# A nanobody against an iron-dependent repressor

The nanobody covers a largely helical surface of an iron-dependent repressor from Eubacteriales and reaches the neighboring loops. This surface mixes nonpolar patches with acidic and basic side chains. All structures and binding outcomes here come from computation, and none has been measured.

Target: MANRIALTAANIRYLLALKTLEKEGAGTRSVDIASSLGLSKPSVHNMMNTFTEMGLVSKNAYGAAFLTELGNETANRYVRYYDSVEGLLKGSFPGAGDVGSATCYLLAEMPEASLEALCRRTEAGKAE

Starting nanobody: QVQLQESGGGLVQPGGSLRLSCAASGRKFTFYDMSWFRQAPGKEREFVATASWLGGRTFYADSVQGRFTVSRDNAKNTVYLQMNSLKPEDTAVYYCAIEGWDLSGESTSYWGQGTQVTVSS

Co-folded model of the target and the binder:
């Protein structure tokens, strides 16, 4: 099995948010992340430091954060996982308005091999 | 304070169209699902549509699939519901809802006051 980074639900939510905020290659500042997530600047700073220690993020001289190649690879996998699990939950609980938190918890707790298998099944179904 | 303001409701003939809007203020909701629900007199509130925060995914109740389109504009903090081929059965008060959780584990559930949609001759 490839060496994979263990991520919490909070890590996953932050990583996916950072991926969607990273546009035009300019990087993302902690103040922009904080406003987007509705979190304090210190909390975002701590998460970005954690991502830096994990090798998912680097910062330029102006404090903007960029996803590393590992960060991008990891984020792209988790976007796929999120899409598949969200669809499963919405299909199973059609009256639910929000399944996003449950999705992130499932992504954090399920073995990545199981998430990959689910994605392959759901993507095959979409190719009709 | 967070506020959700719906607009765009009204009276329309069967087969007609309406576009509902819901502007959120007080905080950014870029990373939250934005949904529409409706309630007809004497009936329970029912799910209509969701615009997921990630990946552009949308989800619809079977009763509106193919006729309604939900979309969002994160820059305007706004969710829309385009309602085509309206039927008398679509008559209801339509509510927008923003639901989710923050990283402290606190659930968020905000609802608008609703906008009336009436489909009749």
């Amino acid at each position: 099995m490839a060496n994979r980074i263990a991520l919490t639900a909070a890590n996953i939510r932050y990583l996916l948010a950072l991926k969607t905020l990273e546009k035009e290659g300019a990087g993302t500042r902690s103040v922009d992340i904080a406003s987007s997530l509705g979190l304090s600047k210190p909390s975002v700073h701590n998460m970005m430091n954690t991502f830096t220690e994990m090798g998912l993020v680097s910062k330029n001289a102006y404090g903007a954060a960029f996803l590393t190649e590992l960060g991008n690879e990891t984020a792209n996998r988790y976007v796929r996982y999120y899409d598949s699990v969200e669809g499963l939950l919405k299909g199973s609980f059609p009256g639910a308005g929000d399944v996003g938190s449950a999705t992130c918890y499932l992504l954090a707790e399920m073995p990545e091999a199981s998430l990959e298998a689910l994605c392959r099944r759901t993507e095959a179904g979409k190719a009709e | 304070q967070v506020q959700l303001q719906e607009s765009g409701g009204g009276l329309v003939q069967p087969g007609g169209s309406l576009r509902l809007s819901c502007a959120a203020s007080g905080r950014k909701f870029t990373f939250y699902d934005m949904s529409w629900f409706r309630q007809a007199p004497g009936k329970e509130r029912e799910f209509v549509a969701t615009a997921s925060w990630l990946g552009g995914r949308t989800f619809y109740a079977d009763s509106v699939q193919g006729r309604f389109t939900v979309s969002r504009d994160n820059a305007k903090n706004t969710v829309y519901l385009q309602m085509n081929s309206l039927k008398p059965e679509d008559t209801a008060v339509y509510y927008c809802a923003i639901e989710g959780w923050d990283l402290s584990g606190e659930s968020t559930s905000y609802w608008g006051q609703g906008t009336q949609v009436t489909v009749s001759s």

Residues are numbered sequentially along each chain, without an antibody numbering scheme. Each round mutates the incumbent, the best binder so far, beginning with the starting nanobody.

## 1. Ser52→Gly + Trp101→Tyr + Leu103→Gly

Should this variant bind the target worse than the incumbent?

Prediction: Yes, far worse. In the incumbent, CDR2's Ser52 hydrogen-bonds to target Glu86. In CDR3, Trp101 lies against target Arg13 and Ser101, and Leu103 against target Ala10, Arg13, Tyr14 and Leu39. All three side chains shrink, and no reliable complex emerges to show which change matters.

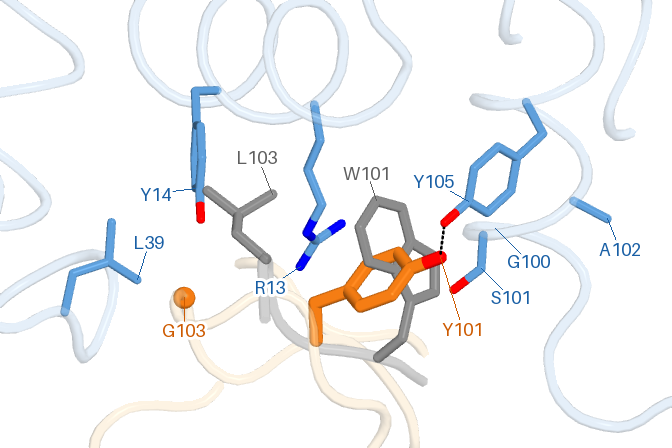
Trp101→Tyr and Leu103→Gly near target Arg13, Tyr14, Leu39 and Ser101, with old side chains gray, new ones orange and target residues blue. Throughout, dashed lines are the polar contacts of just the one model drawn; only those that persist from model to model count as bonds in the text.

## 2. Ser52→Arg + Trp101→Tyr

Is this pair predicted to strengthen or weaken binding?

Prediction: Weaken it, so the starting design stays. Arg52 forms salt bridges with target Asp83 and Glu86, but the nanobody sits differently. Tyr101 rests on target Gly97 and Asp98, away from the tryptophan's place beside Arg13. The new charge pairs apparently do not make up for what the shift costs.

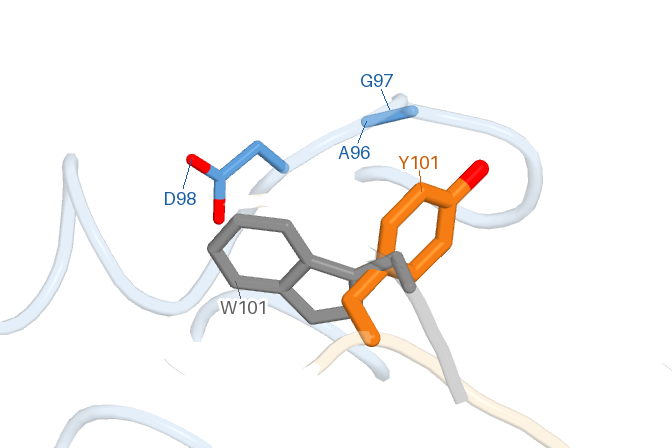
Trp101→Tyr near target Ala96, Gly97 and Asp98, with the old binder laid onto the new pose.

## 3. Phe31→Val + Leu103→Gly

How is binding affected by these mutations?

Prediction: Very positively, and both carry forward. In CDR1, Val31 keeps the backbone hydrogen bond to target Arg13 and the packing on Ala17, Thr20 and Leu21, while giving up Ser36 and Leu37. Gly103 only grazes the patch that leucine covered. Binder Thr30 now reaches target Leu21 and Glu24, and binder Trp53 reaches target Thr20. Less bulk may let the loops settle closer, though neither mutation can be credited alone.

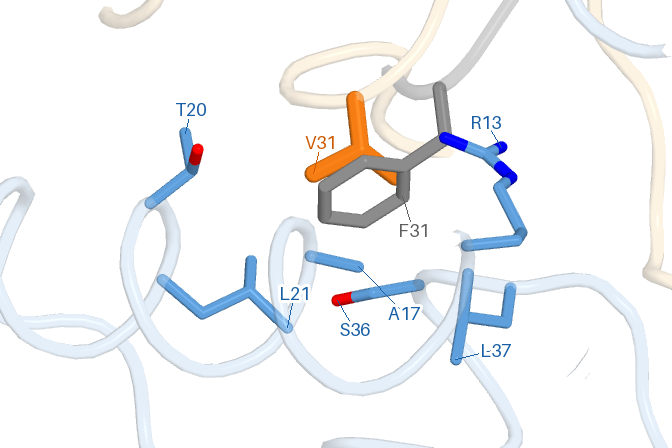
Phe31→Val beside target Arg13, Ala17, Thr20, Leu21, Ser36 and Leu37.

## 4. Lys28→Pro + Thr50→Asp + Trp101→Tyr

True or false: this variant and the incumbent should bind about equally.

Prediction: False; the variant binds better and becomes the incumbent. Pro28 in CDR1 sits against target Ser36, which lysine only brushed. Asp50 in CDR2 turns a marginal contact with target Lys90 into a salt bridge, and binder Asp33 joins in. Tyr101 stays beside target Arg13 but loses Ala10 and Tyr105. Pairing acids with the lysine plausibly helps, although the three effects cannot be separated.

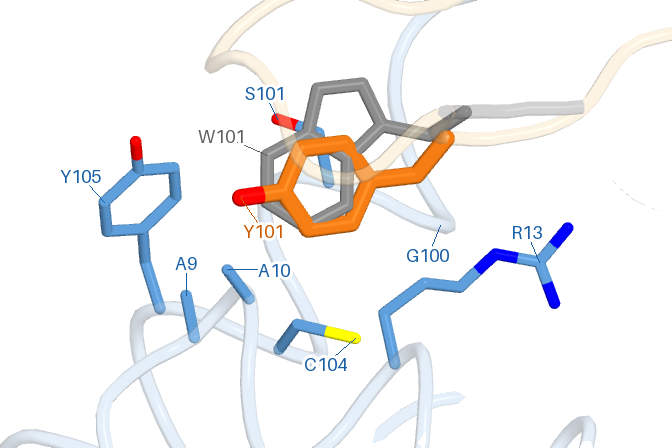
Trp101→Tyr among target Ala9, Ala10, Arg13, Ser101, Cys104 and Tyr105.

## 5. Asp50→Glu + Tyr101→Leu

Would these mutations leave the nanobody binding worse than the incumbent?

Prediction: Yes, much worse, and they are dropped. Glu50 preserves the salt bridge to target Lys90. Leu101 keeps the backbone bond to target Arg13 but misses Ala9 and Cys104, and framework Phe37 loses target Gly95. Leucine may cover too little of this patch, or the longer acid may shift the fit.

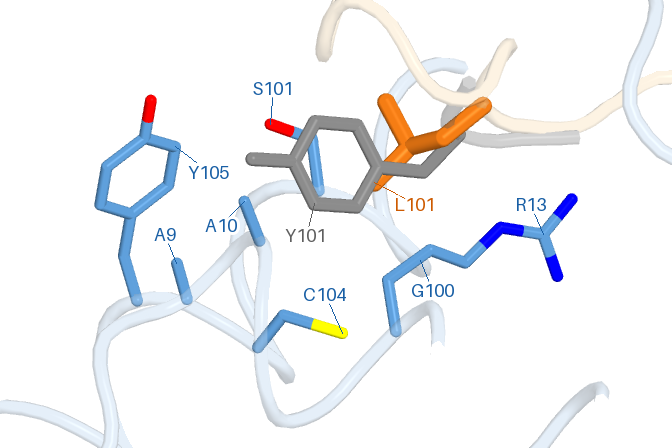
Tyr101→Leu near target Ala9, Arg13, Gly100, Ser101 and Cys104.

## 6. Leu54→Pro + Tyr101→Leu

Should this combination strengthen or weaken binding?

Prediction: Weaken it greatly, with no dependable binding pose. The incumbent's Leu54, in CDR2, nestles against target Leu16, Val79 and Tyr82. Proline has less reach and constrains the backbone. Leu101 again replaces an aromatic ring, so either change could be responsible.

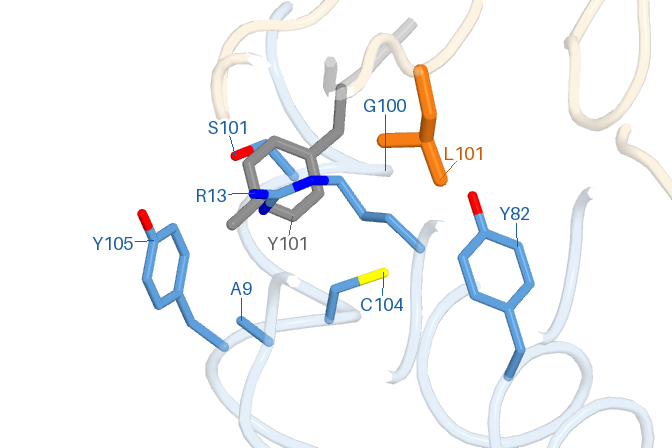
Tyr101→Leu near target Ala9, Arg13, Ser101, Cys104 and Tyr105.

## 7. Asp33→Tyr + Asp50→Glu

What happens to binding with this pair?

Prediction: It suffers badly, and the model cannot place the nanobody with confidence. Both of the incumbent's aspartates pair with target Lys90. Tyr33 would remove a like charge near target Glu86, but it also gives up a salt bridge and adds bulk beside the lengthened Glu50. Crowding is one possible explanation.

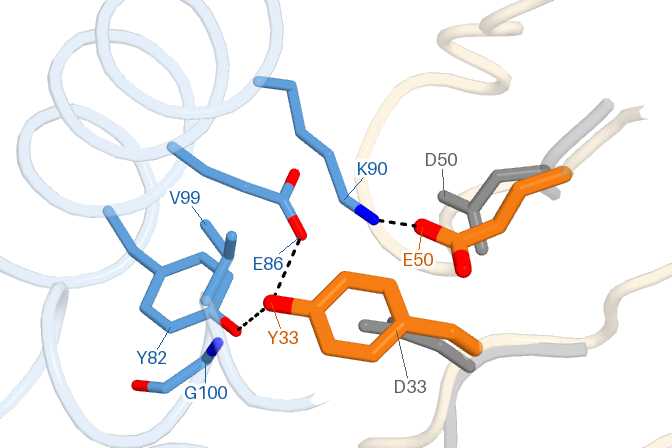
Asp33→Tyr and Asp50→Glu near target Tyr82, Glu86 and Lys90.

## 8. Arg27→Asn + Arg57→Tyr

Claim: these mutations leave predicted binding about the same. True or false?

Prediction: False; the variant binds far worse and has no convincing pose. In the incumbent, CDR1's Arg27 hydrogen-bonds to the backbone of target Ser36 and lies against Gly38. CDR2's Arg57 forms a salt bridge with target Asp83, despite nearby Lys126. Asparagine is shorter and tyrosine is uncharged, so the pair may loosen two separate anchors.

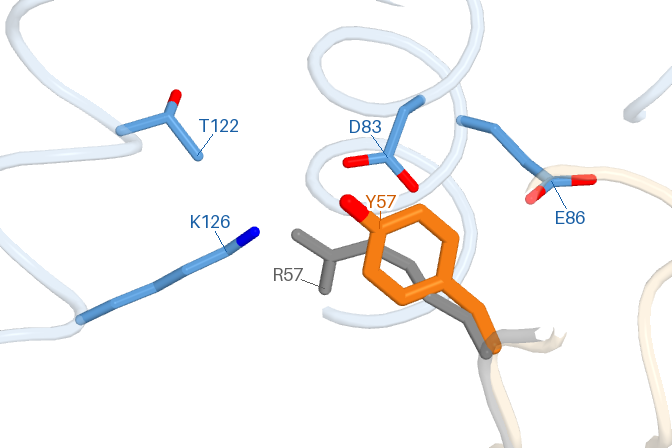
Arg57→Tyr near target Asp83, Glu86 and Lys126, with the variant laid onto the earlier design's pose.

## 9. Asp33→Arg + Gly103→Asp + Gly105→Asn

Is worse binding than the incumbent's expected here?

Prediction: Yes, by a wide margin, and no trustworthy complex forms. Arg33 might suit target Glu86, but it replaces a partner of Lys90 with a like charge. The binder's CDR3 glycines only skim the target, Gly103 near Tyr14 and Gly105 near Tyr105. Giving them side chains could crowd the surface or alter the loop.

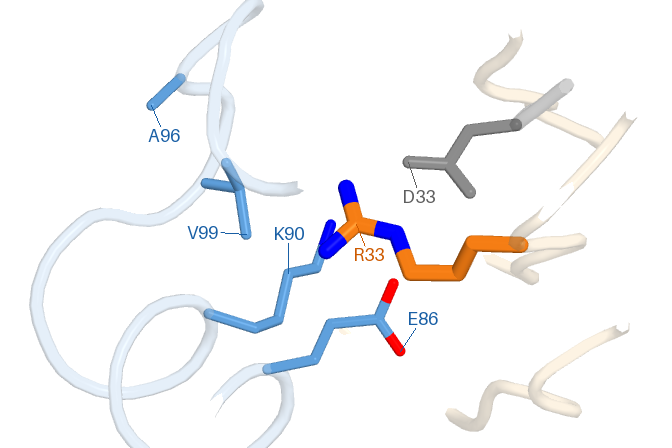
Asp33→Arg near target Glu86, Lys90, Ala96 and Val99.

## 10. Tyr32→Trp + Phe59→Tyr

Do these mutations strengthen or weaken predicted binding?

Prediction: Neither; it stays about the same, and the incumbent remains. In CDR1, Trp32 trades a hydrogen bond to the backbone of target Leu37 for one to Ser36, and leans on Leu37. In CDR2, Tyr59 still covers target Gly87 and Lys90 and adds a hydrogen bond to Glu86. These aromatic swaps seem tolerated together, without a net gain.

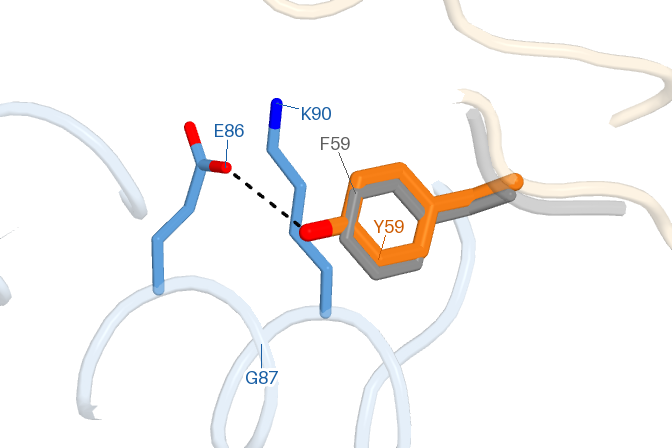
Phe59→Tyr beside target Glu86, Gly87 and Lys90.

## 11. Ser52→Glu + Gly103→Leu

How does binding respond to this combination?

Prediction: Very negatively, with no settled pose. Glu52 puts a negative charge where serine hydrogen-bonds to target Glu86, so repulsion is plausible. Leu103 restores the bulk removed in round 3, which may also contribute.

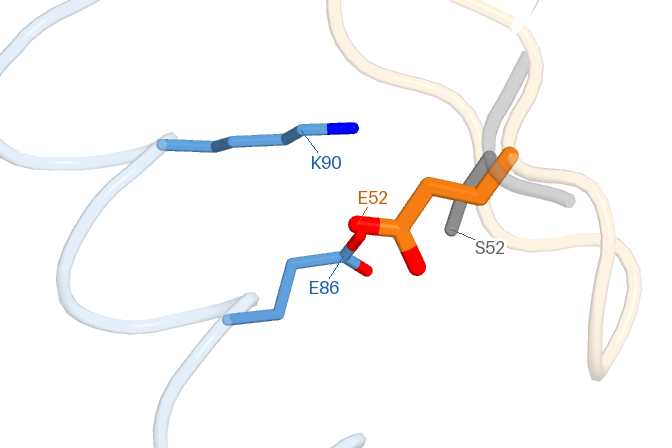
Ser52→Glu near target Glu86 and Lys90, with the variant laid onto the earlier design's pose.

## 12. Phe59→Leu + Tyr101→Phe

True or false: this variant should roughly match the incumbent.

Prediction: False; it binds much worse. Leu59 holds target Lys90 but loses Gly87. Phe101 keeps its backbone bond to target Arg13, and exchanges Ala9 and Gly100 for Tyr105. A flat ring may fit better at binder position 59, but these modest contact changes do not fully explain so large a drop.

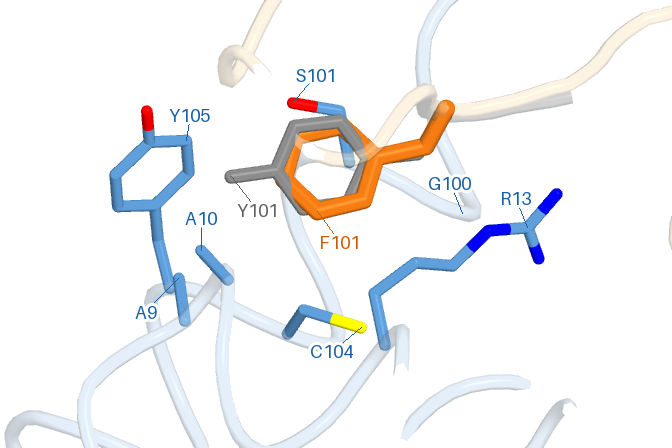
Tyr101→Phe among target Ala9, Arg13, Gly100, Ser101, Cys104 and Tyr105.

## 13. Ser52→Trp + Leu54→Tyr + Phe59→Ser

Should this reworked CDR2 bind worse than the incumbent's?

Prediction: Yes, far worse, and its placement is uncertain. Large rings replace the serine beside target Glu86 and the leucine against Leu16, Val79 and Tyr82. Meanwhile, Ser59 removes the ring over target Gly87 and Lys90. The loop may no longer match the helical surface beneath it.

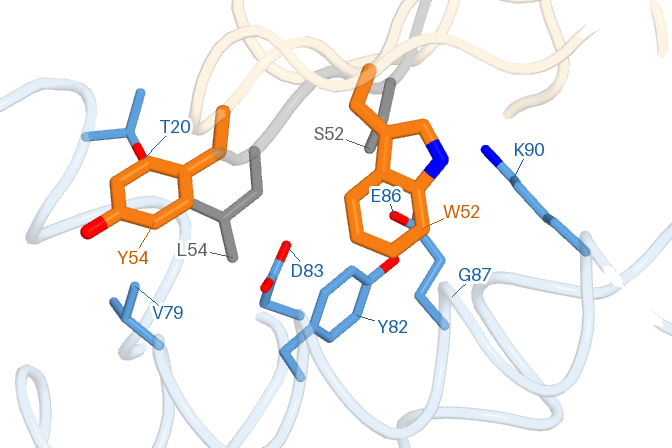
Leu54→Tyr and Ser52→Trp near target Val79, Tyr82, Asp83 and Glu86, with the variant laid onto the earlier design's pose.

## 14. Arg27→Gly + Tyr101→Asp + Asp102→Ala

Are these mutations expected to strengthen or weaken binding?

Prediction: Weaken it, so they are not kept. Asp101 gains a salt bridge to target Arg13 but loses the backbone bond and the rest of tyrosine's packing. Gly27 makes no lasting contact, and Ala102, like the aspartate before it, only brushes the target. Binder Val31 also loses its hold on target Arg13, Ala17 and Thr20. The new charge pair seems too little to offset these losses.

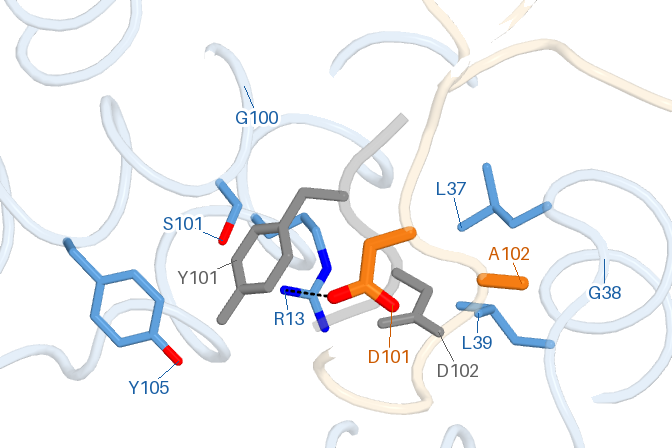
Tyr101→Asp and Asp102→Ala near target Arg13, Gly38, Leu39 and Ser101.

## 15. Glu99→Arg + Tyr101→Trp

How is binding affected by this CDR3 pair?

Prediction: Positively, and both are kept. Glu99 hydrogen-bonded to the backbone of target Asp98 but sat near its negative charge. Arg99 removes that conflict, bonds to the backbone of target Gly95 and still rests on Gly97. Trp101 regains target Ala10 and Tyr105, and binder Asp102 adds a backbone hydrogen bond to target Tyr14. Better charge matching and broader packing may both contribute.

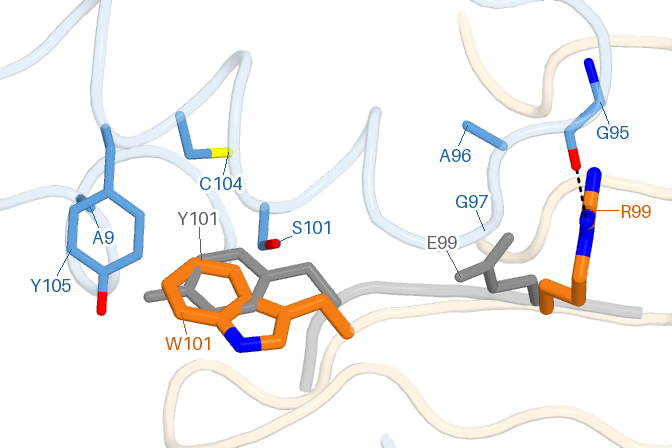
Tyr101→Trp and Glu99→Arg near target Ala9, Gly95, Gly97, Ser101, Cys104 and Tyr105.

## The best design and what the target favors

The round 15 variant is the overall best, with a confidently modelled interface and far better predicted binding than the start. It carries Lys28→Pro + Phe31→Val + Thr50→Asp + Glu99→Arg + Leu103→Gly, with the original tryptophan back at 101.

Final nanobody: QVQLQESGGGLVQPGGSLRLSCAASGRPFTVYDMSWFRQAPGKEREFVADASWLGGRTFYADSVQGRFTVSRDNAKNTVYLQMNSLKPEDTAVYYCAIRGWDGSGESTSYWGQGTQVTVSS

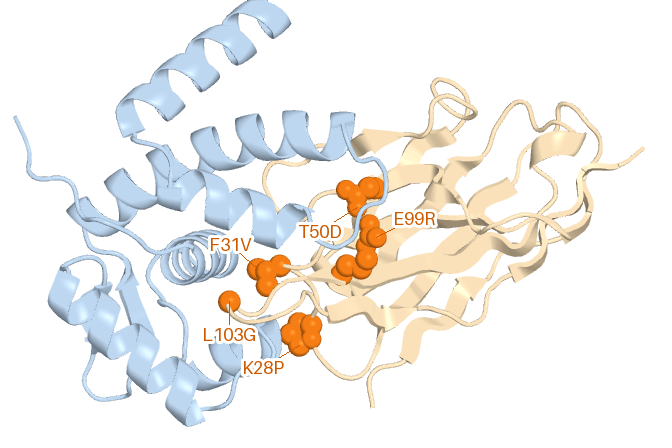
The whole final complex, with the target pale blue, the binder pale orange and side chains that differ from the start as orange spheres.

Every round changes several residues, so preferences at single positions are inferences. Around target Arg13, the predictions favor backbone hydrogen bonds from binder positions 31 and 101. They pair a compact valine at 31 with glycine at 103, and put tryptophan or tyrosine at 101 to cover target Ala9, Ser101 and Cys104.

Around target Tyr82 to Lys90, they favor short acids at binder positions 33 and 50 facing Lys90, a small hydrogen-bonding Ser52 facing Glu86, and Arg57 facing Asp83. Binder Trp53 and Leu54 cover target Leu16 and Tyr82, and an aromatic ring at binder position 59 covers Gly87 and Lys90. At the edges, binder Arg27 and Pro28 meet target Ser35 and Ser36, while Arg99 and framework Phe37 and Phe47 meet the loop around target Gly95.

The predictions discourage combinations that put bulk or charge at binder position 52, enlarge the acids facing target Lys90, or remove the binder's aromatic rings at 59 and 101. An added salt bridge is no guarantee of better predicted binding when the surrounding fit is lost.